The target is ClpS from Pseudomonadota, an adapter protein that delivers substrates to the ATP-dependent Clp protease. Its sequence is: MTGKDVPQDHGGRTSRTFSNAAPEMAEENATLARPRLRTGHPSMYKVIMLNDDYTPMDFVVDVLRRYFGKNAAAANAIMLEIHNRGSSVCGIYTYEVAETKVTQVMDEARRNQHPLQCTLEKA

The binder is a nanobody of 117 residues, which starts as: QLQLVESGGGLVQAGGSLRLSCTASGSSYQMGWFRQGPGKEREFVASISINSGITYYVDSVKGRFTISRDNAKNTLYLQMNSLKSEDTAVYYCAARTFSDGVVTKHWGKGTRVTVSS

Here is the predicted structure of the unmutated complex.
């Protein structure tokens, strides 16, 4: 409980888990580098799944469960939001974790020959 | 505000070939072709994911149609070979864009393909 929302560094226990100032903002650095990075916590990124005409709904549910840890009800709700609204946020993570999630989803879709697109956006 | 302009439609004999083009005024994450035959609903033909290059085809055109893209020209192509009378349709270019959390689907005006038997 004690370390979830507050880095452990403000107490006597130091935490270096926030590898802040992620240097891999290269694709967005020209547009995002000028905004102030907030001191004290890393920038967070939304992982967003985009609708298309052909990725099976069951595949989307499976990806949400396996890669984003959603239970069945939550995965189906997010799948329906993607279908009905064109996109949905699958989770919010530090940059490196978000990039890994996008890569995992895109690789899984490619292996299954699905056109599913996943991207990230600064939260 | 994404504009899609198709070209390359026309009259062709069965067994012949045509190449459709669609020039886009901006970026998208997915492009594709749809068609609407006489008395039919609009149906999917082929798509390409811009980032991954993954293509998908409706079964009826597999092996005969090839979708491709020239990234430098923002131009989508559909190479149609071994054309059949059932390929007669208006062919529409479509694209999906993502901006500010919103997915938008854009359509071209269509280009007519008539396959004579």
């Amino acid at each position: 409980m004690t370390g979830k929302d507050v880095p452990q560094d403000h107490g006597g226990r130091t935490s270096r888990t926030f590898s802040n100032a992620a240097p891999e903002m290269a694709e967005e650095n020209a547009t995002l580098a000028r905004p102030r990075l907030r001191t004290g916590h890393p920038s967070m990124y939304k992982v967003i799944m985009l609708n298309d005409d052909y990725t099976p709904m069951d595949f989307v549910v499976d990806v949400l469960r396996r890669y984003f840890g959603k239970n069945a009800a939550a995965a189906n709700a997010i799948m329906l939001e993607i279908h009905n609204r064109g996109s949905s946020v699958c989770g919010i993570y530090t940059y490196e974790v978000a990039e890994t999630k996008v890569t995992q989803v895109m690789d899984e879709a490619r292996r299954n020959q699905h056109p599913l697109q996943c991207t990230l956006e600064k939260a | 505000q994404l504009q899609l302009v198709e070209s390359g439609g026309g009259l062709v004999q069965a067994g012949g070939s045509l190449r459709l083009s669609c020039t886009a005024s901006g970026s998208s994450y997915q492009m594709g072709w749809f068609r609407q035959g006489p008395g039919k609903e609009r149906e999917f033909v082929a798509s390409i994911s811009i980032n991954s290059g993954i293509t998908y085809y409706v079964d009826s055109v597999k092996g005969r149609f090839t979708i491709s893209r020239d990234n430098a020209k923002n131009t989508l192509y559909l190479q149609m070979n071994s054309l059949k009378s059932e390929d007669t349709a208006v062919y529409y270019c479509a694209a999906r864009t993502f901006s500010d959390g919103v997915v938008t689907k854009h359509w071209g005006k269509g280009t007519r393909v008539t396959v004579s038997s």

Numbering is sequential along each chain, with no antibody scheme applied. The site on ClpS combines strand residues (including I48, L50, N51, S87, T119 and E121), loop residues (including D52 to Y54, G86, Q113 to P115 and Q117) and the helical R85 and R110. All structures and binding effects are computed rather than measured, and may be mistaken.

Trial 1 makes I54->F, V102->K and V103->S in the starting binder, where I54 rests against target R110, V102 has no lasting contact and V103 lies against target G86. Together the changes are expected to help, and the result becomes the working design. In a shifted pose, F54 stays on R110, K102 grazes target S87, S103 adds a hydrogen bond to the G86 backbone, and binder F34 meets target D53. The new bond may contribute, but no change can be credited alone.

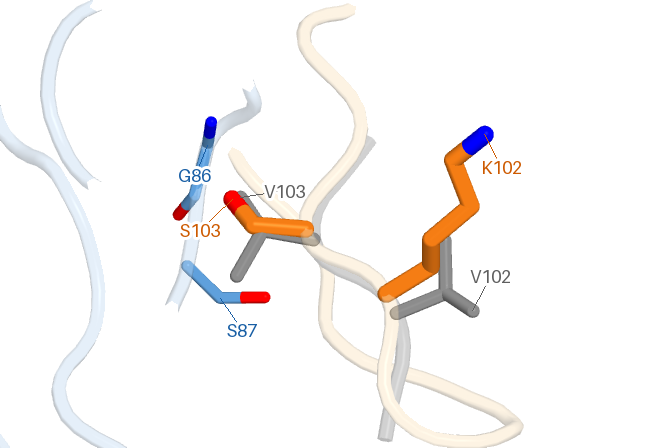
Binder V103->S and V102->K near target G86 and S87, with the old binder laid onto the new pose, old side chains gray, new ones orange and target residues blue. Throughout, dashed lines are the polar contacts of just the one model drawn; the discussion ignores those that don't recur across predictions.

Trial 2 makes Y29->F, at a tyrosine that lies against target L50 and hydrogen-bonds to the N51 backbone. This is expected to reduce affinity sharply. The variant has no reliable pose, which suggests that the hydroxyl, the only group removed, helps to position the binder.

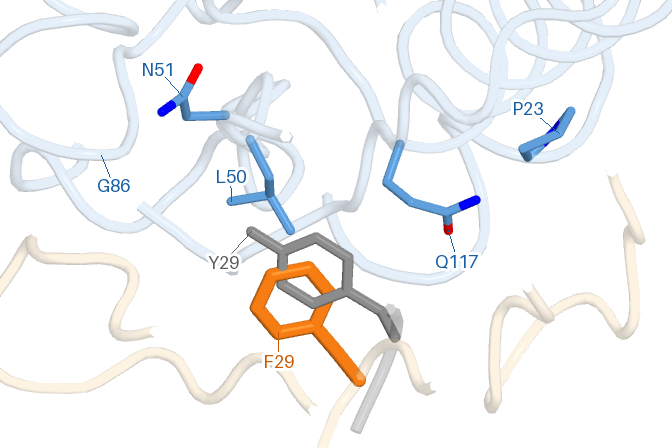
Y29->F near target L50, N51 and Q117.

Trial 3 pairs F98->I with D100->E. Binder F98 covers target I48, L50 and T119, while D100 only brushes target E121. The pair is expected to hurt badly. No dependable complex emerges; the beta-branched isoleucine may fit this largely nonpolar patch poorly, though the longer acid could also be responsible.

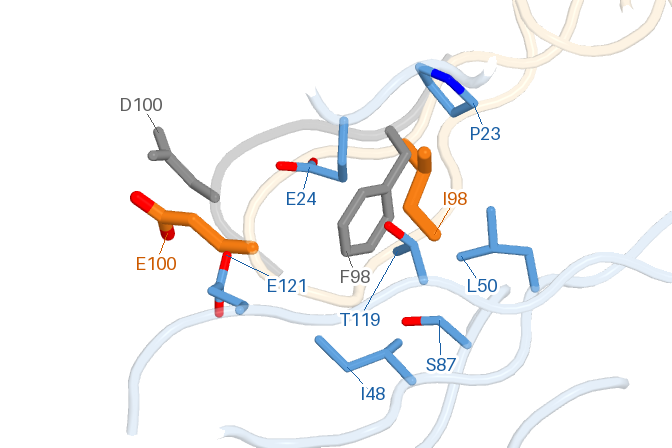
F98->I and D100->E overlaid on the earlier pose, near target I48, L50, T119 and E121.

In trial 4, S103->I replaces the serine hydrogen-bonded to the backbone of target G86. Affinity is expected to fall steeply. The binder cannot be placed with confidence, plausibly because isoleucine removes the hydroxyl and adds bulk close to the target's main chain.

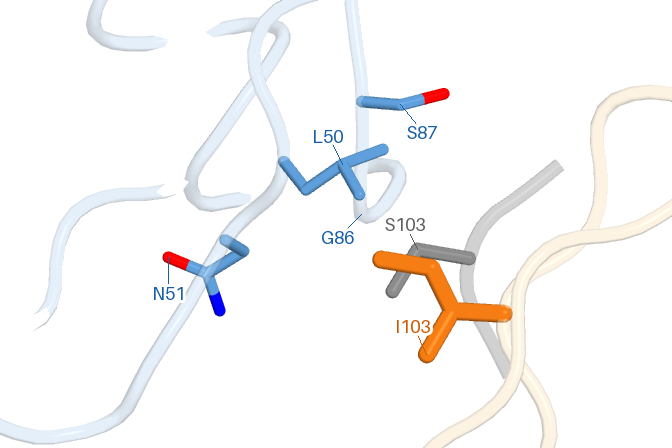
S103->I near target G86 and S87.

Trial 5 tests K105->V, where the lysine forms a salt bridge with target D53. The change is expected to hurt greatly. The pose becomes uncertain, probably because a short, uncharged side chain cannot pair with the carboxylate.

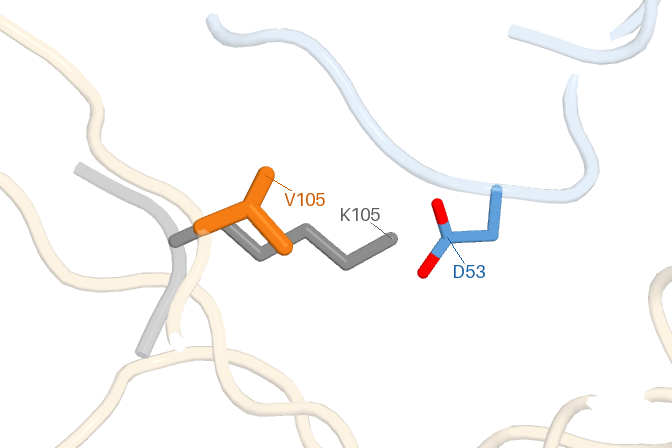
K105->V near target D53.

Trial 6 makes K105->Y at the same partner of D53. It is expected to reduce affinity severely. With no settled pose, it seems that a longer side chain bearing a hydroxyl is no substitute for the charge.

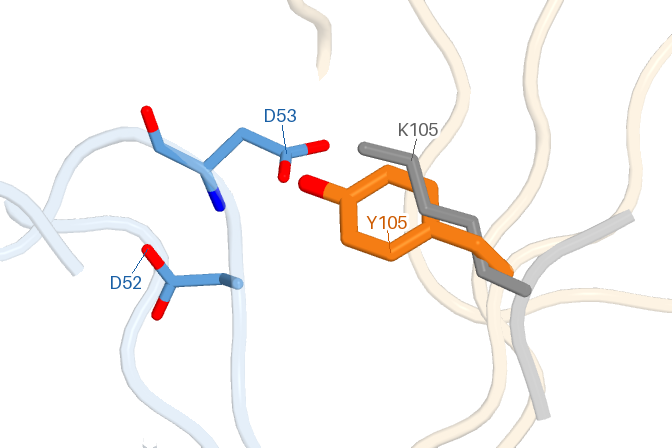
K105->Y overlaid on the earlier pose, near target D52 and D53.

In trial 7, F98->K replaces the ring over target I48, L50 and T119. This is expected to hurt badly. No reliable arrangement is found, and the likely reason is the cost of burying a charge against mostly nonpolar side chains.

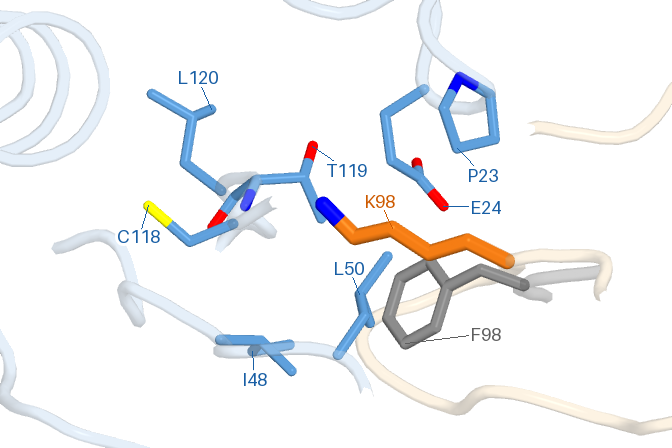
F98->K overlaid on the earlier pose, near target I48, L50 and T119.

Trial 8 combines Y29->S, S49->Y and Y56->M. Binder Y29 engages target L50 and N51, S49 skims target P115 and Q117, and Y56 lies against target Y54 and Q113 to P115. The set is expected to reduce affinity greatly. The pose is unresolved; losing the two aromatic rings could explain this, as could crowding at position 49.

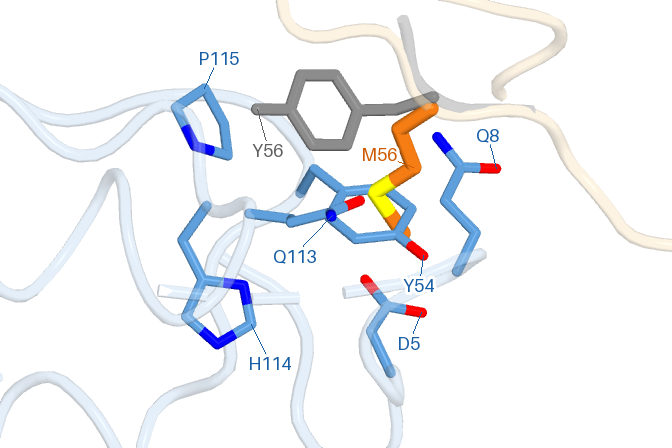
Y56->M overlaid on the earlier pose, near target Y54, Q113, H114 and P115.

Trial 9 makes K105->N, again at the salt bridge to target D53. It is expected to hurt severely. Asparagine, like valine and tyrosine, yields no trustworthy pose, so the position appears to need the positive charge and reach of lysine.

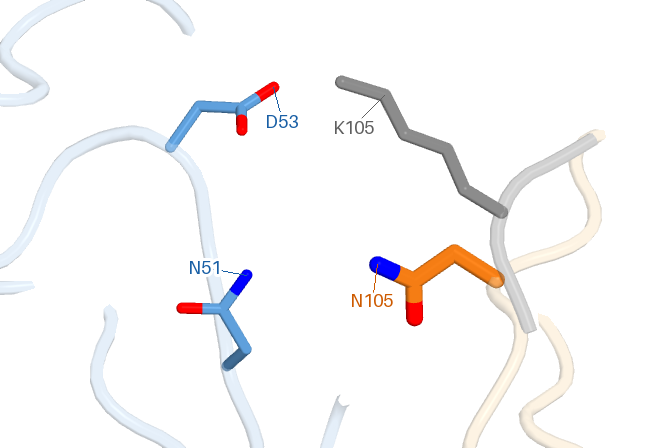
K105->N near target N51 and D53.

Trial 10 tests S49->L, at the serine that scarcely reaches target P115 and Q117. The change is expected to enhance affinity and joins the working design. L49 sits against both residues, and as the pose adjusts, binder F54 gains target P115 while Y56 leaves target H114. Leucine probably fills space beside the nonpolar proline ring that serine leaves empty.

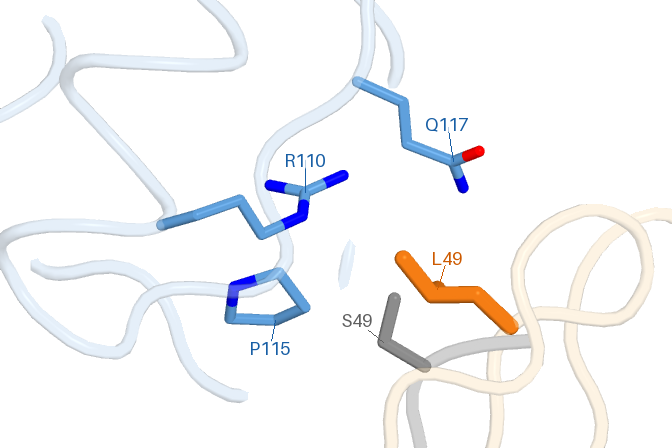
S49->L near target R110, P115 and Q117.

In trial 11, G101->A alters a glycine whose backbone hydrogen-bonds to target S87. This is expected to reduce affinity sharply. A101 keeps that bond and adds one to target E121, but the binder shifts and L49 loses target Q117. The contacts do not readily explain so large an effect; the methyl group may strain a loop shape that suits glycine.

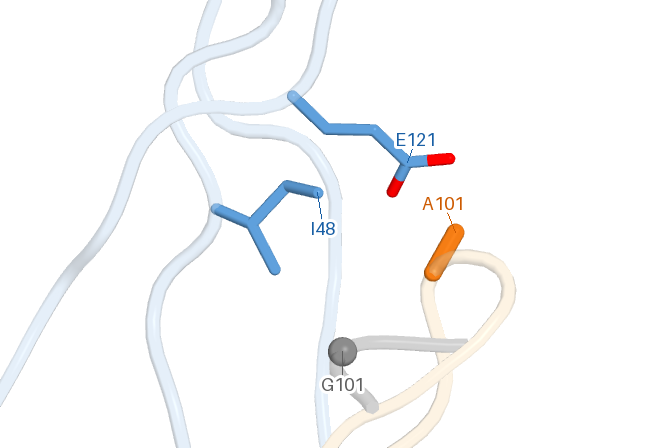
G101->A near target I48 and E121.

Trial 12 makes F54->Y, R96->K and F98->W. Binder F54 spans target R110 and Q113 to P115, R96 touches target N51 and D52 and forms a salt bridge with D53, and F98 covers the patch around target L50. The combination is expected to hurt greatly. Although each change keeps the chemical class, no reliable pose remains, suggesting that exact shape matters at one or more of these positions.

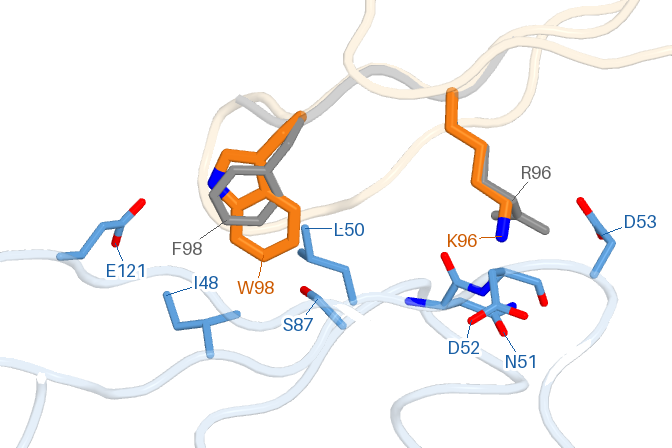
F98->W and R96->K overlaid on the earlier pose, near target I48, L50, D52 and D53.

Trial 13 pairs F98->L with D100->L, replacing the ring on target I48, L50 and T119 and the acid that brushes target E121. The pair is expected to enhance affinity greatly, and both changes enter the working design. In the shifted pose, L98 contacts only L50, and L100 still just grazes E121, so added contact does not explain the gain. Removing a negative charge near E121 may ease repulsion, or L98 may let the loop settle better, but the two effects are not separated.

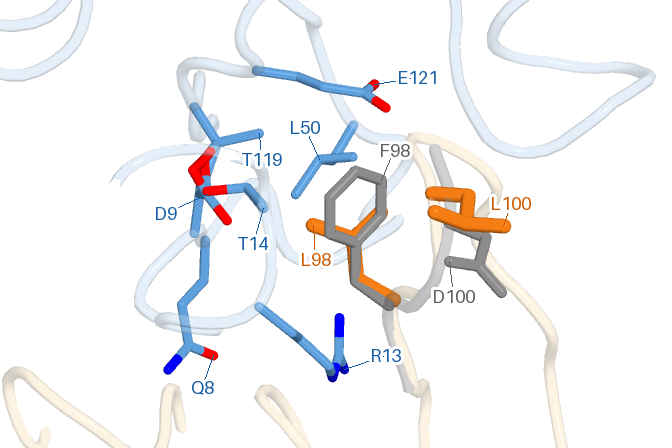
F98->L and D100->L near target L50, T119 and E121, with the old binder laid onto the new pose.

Trial 14 makes Y29->L and Q30->F. In the working design, Y29 now simply rests on target L50, and Q30 hydrogen-bonds to the backbone of target D52. These changes are expected to hurt badly. The binder has no convincing placement, perhaps through loss of the ring, the amide or both.

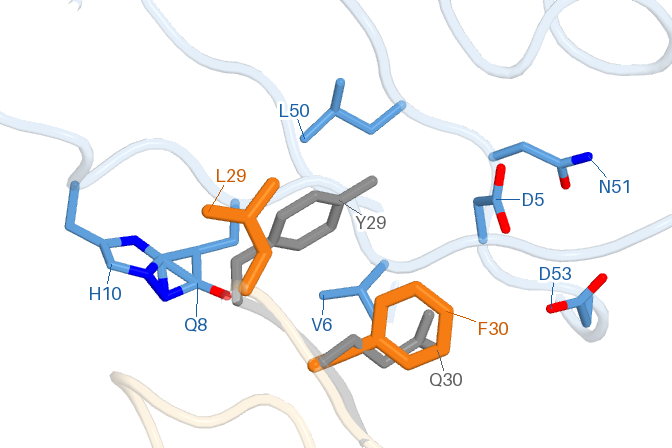
Y29->L and Q30->F overlaid on the earlier pose, near target L50, N51 and D53.

Trial 15 tests Q30->T alone, at the same link to the D52 backbone. It is expected to reduce affinity steeply. T30 makes no steady contact and the pose moves: binder Y29 regains its bond to target N51 and Y56 regains target H114, but F54 loses target Q113 to P115. Threonine is probably too short to make a bond that helps to orient the binder.

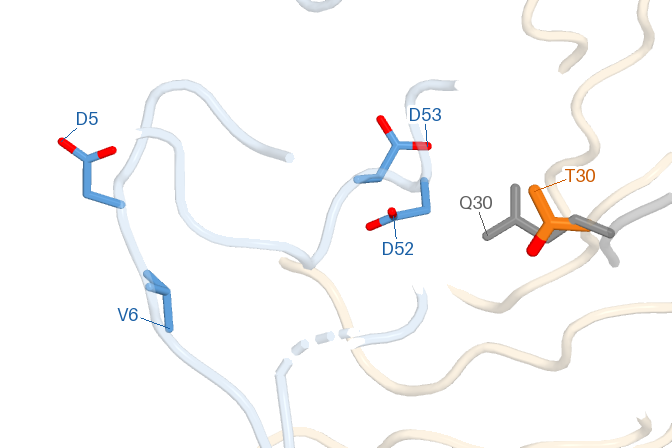
Q30->T near target V6, D52 and D53.

Trial 16 combines I50->T, at a binder residue with no stable target contact, and S103->R, at the serine against target G86. Together they are expected to hurt severely. No pose is dependable. Arginine may be too large here, as isoleucine seems to be, though T50 could also disturb the nanobody itself.

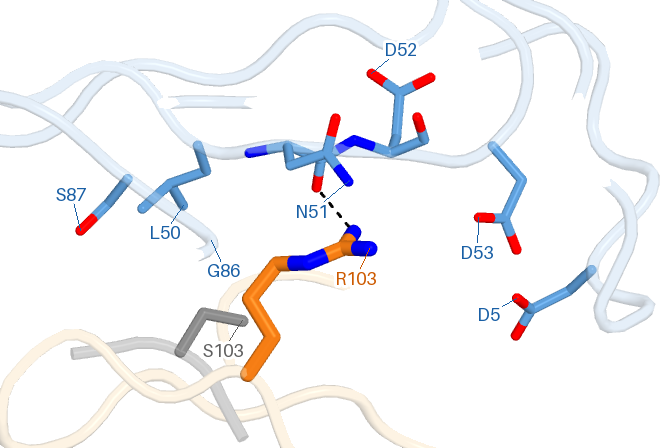
S103->R near target N51, G86 and S87.

Trial 17 makes Y29->F, R96->L and L98->Y. Binder Y29 and L98 both touch target L50, and R96 pairs with target D53. The set is expected to reduce affinity greatly. The pose is uncertain; Y29->F might suffice, given trial 2, and the lost charge or the larger residue at 98 may add to the cost.

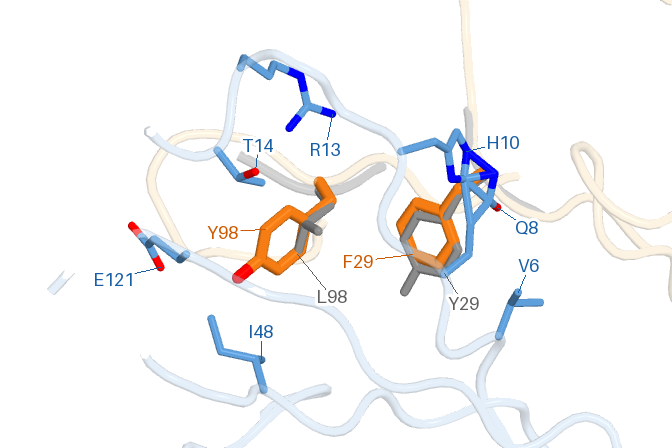
Y29->F and L98->Y overlaid on the earlier pose, near target V6, I48 and E121.

In trial 18, Y29->H replaces the tyrosine resting on target L50. This is expected to hurt badly. The binder cannot be reliably placed, possibly because the smaller, more polar ring matches neither the packing of tyrosine nor the reach of its hydroxyl.

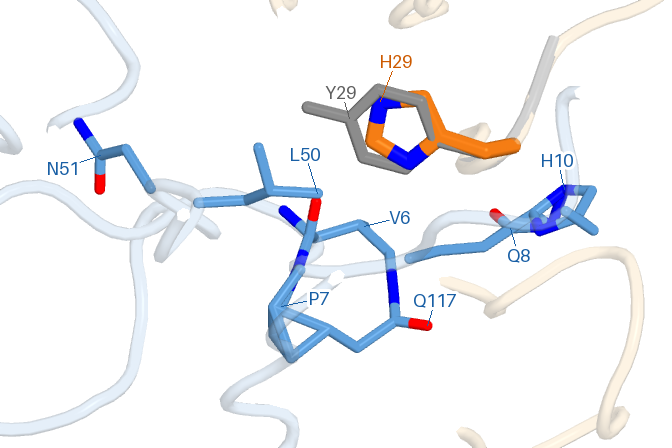
Y29->H overlaid on the earlier pose, near target L50, N51 and Q117.

The best design overall is that of trial 13, carrying S49->L, I54->F, F98->L, D100->L, V102->K and V103->S. Its interface is modelled with confidence, and its predicted binding is far better than at the start. Its sequence is: QLQLVESGGGLVQAGGSLRLSCTASGSSYQMGWFRQGPGKEREFVASILINSGFTYYVDSVKGRFTISRDNAKNTLYLQMNSLKSEDTAVYYCAARTLSLGKSTKHWGKGTRVTVSS

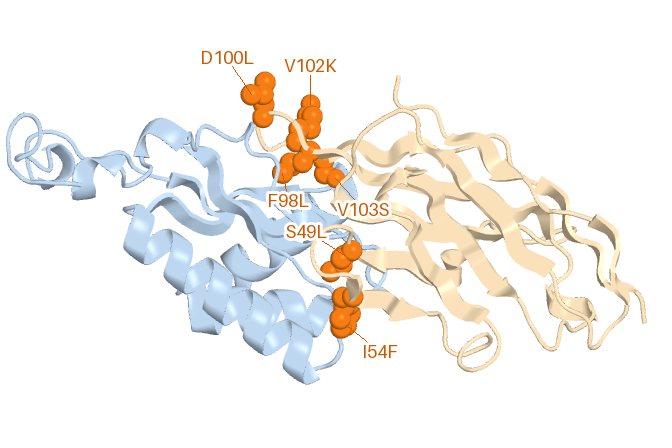
The final complex, with the target pale blue, the binder pale orange and side chains that differ from the start as orange spheres.

The predictions favor a binder that meets target D53 with positive charge, from K105 and R96, and reaches the D52 backbone with hydrogen bonds, from Q30 and Y56. Around this polar core they favor well-fitted aromatic and aliphatic side chains: Y29 and L98 on target L50, F34 on target D53, F44 and Y56 on target Y54, L49 on target P115 and Q117, and F54 across target R110 and Q113 to P115. Near target G86 and S87 they favor small residues, glycine at 101 and serine at 103. The support for F54, L98, L100 and K102 comes only from combined changes, and K102 sits near the like charge of target R85. They disfavor a neutral residue at 105, replacing the tyrosine at 29, shortening Q30, placing lysine at 98, and adding bulk at 101 or 103.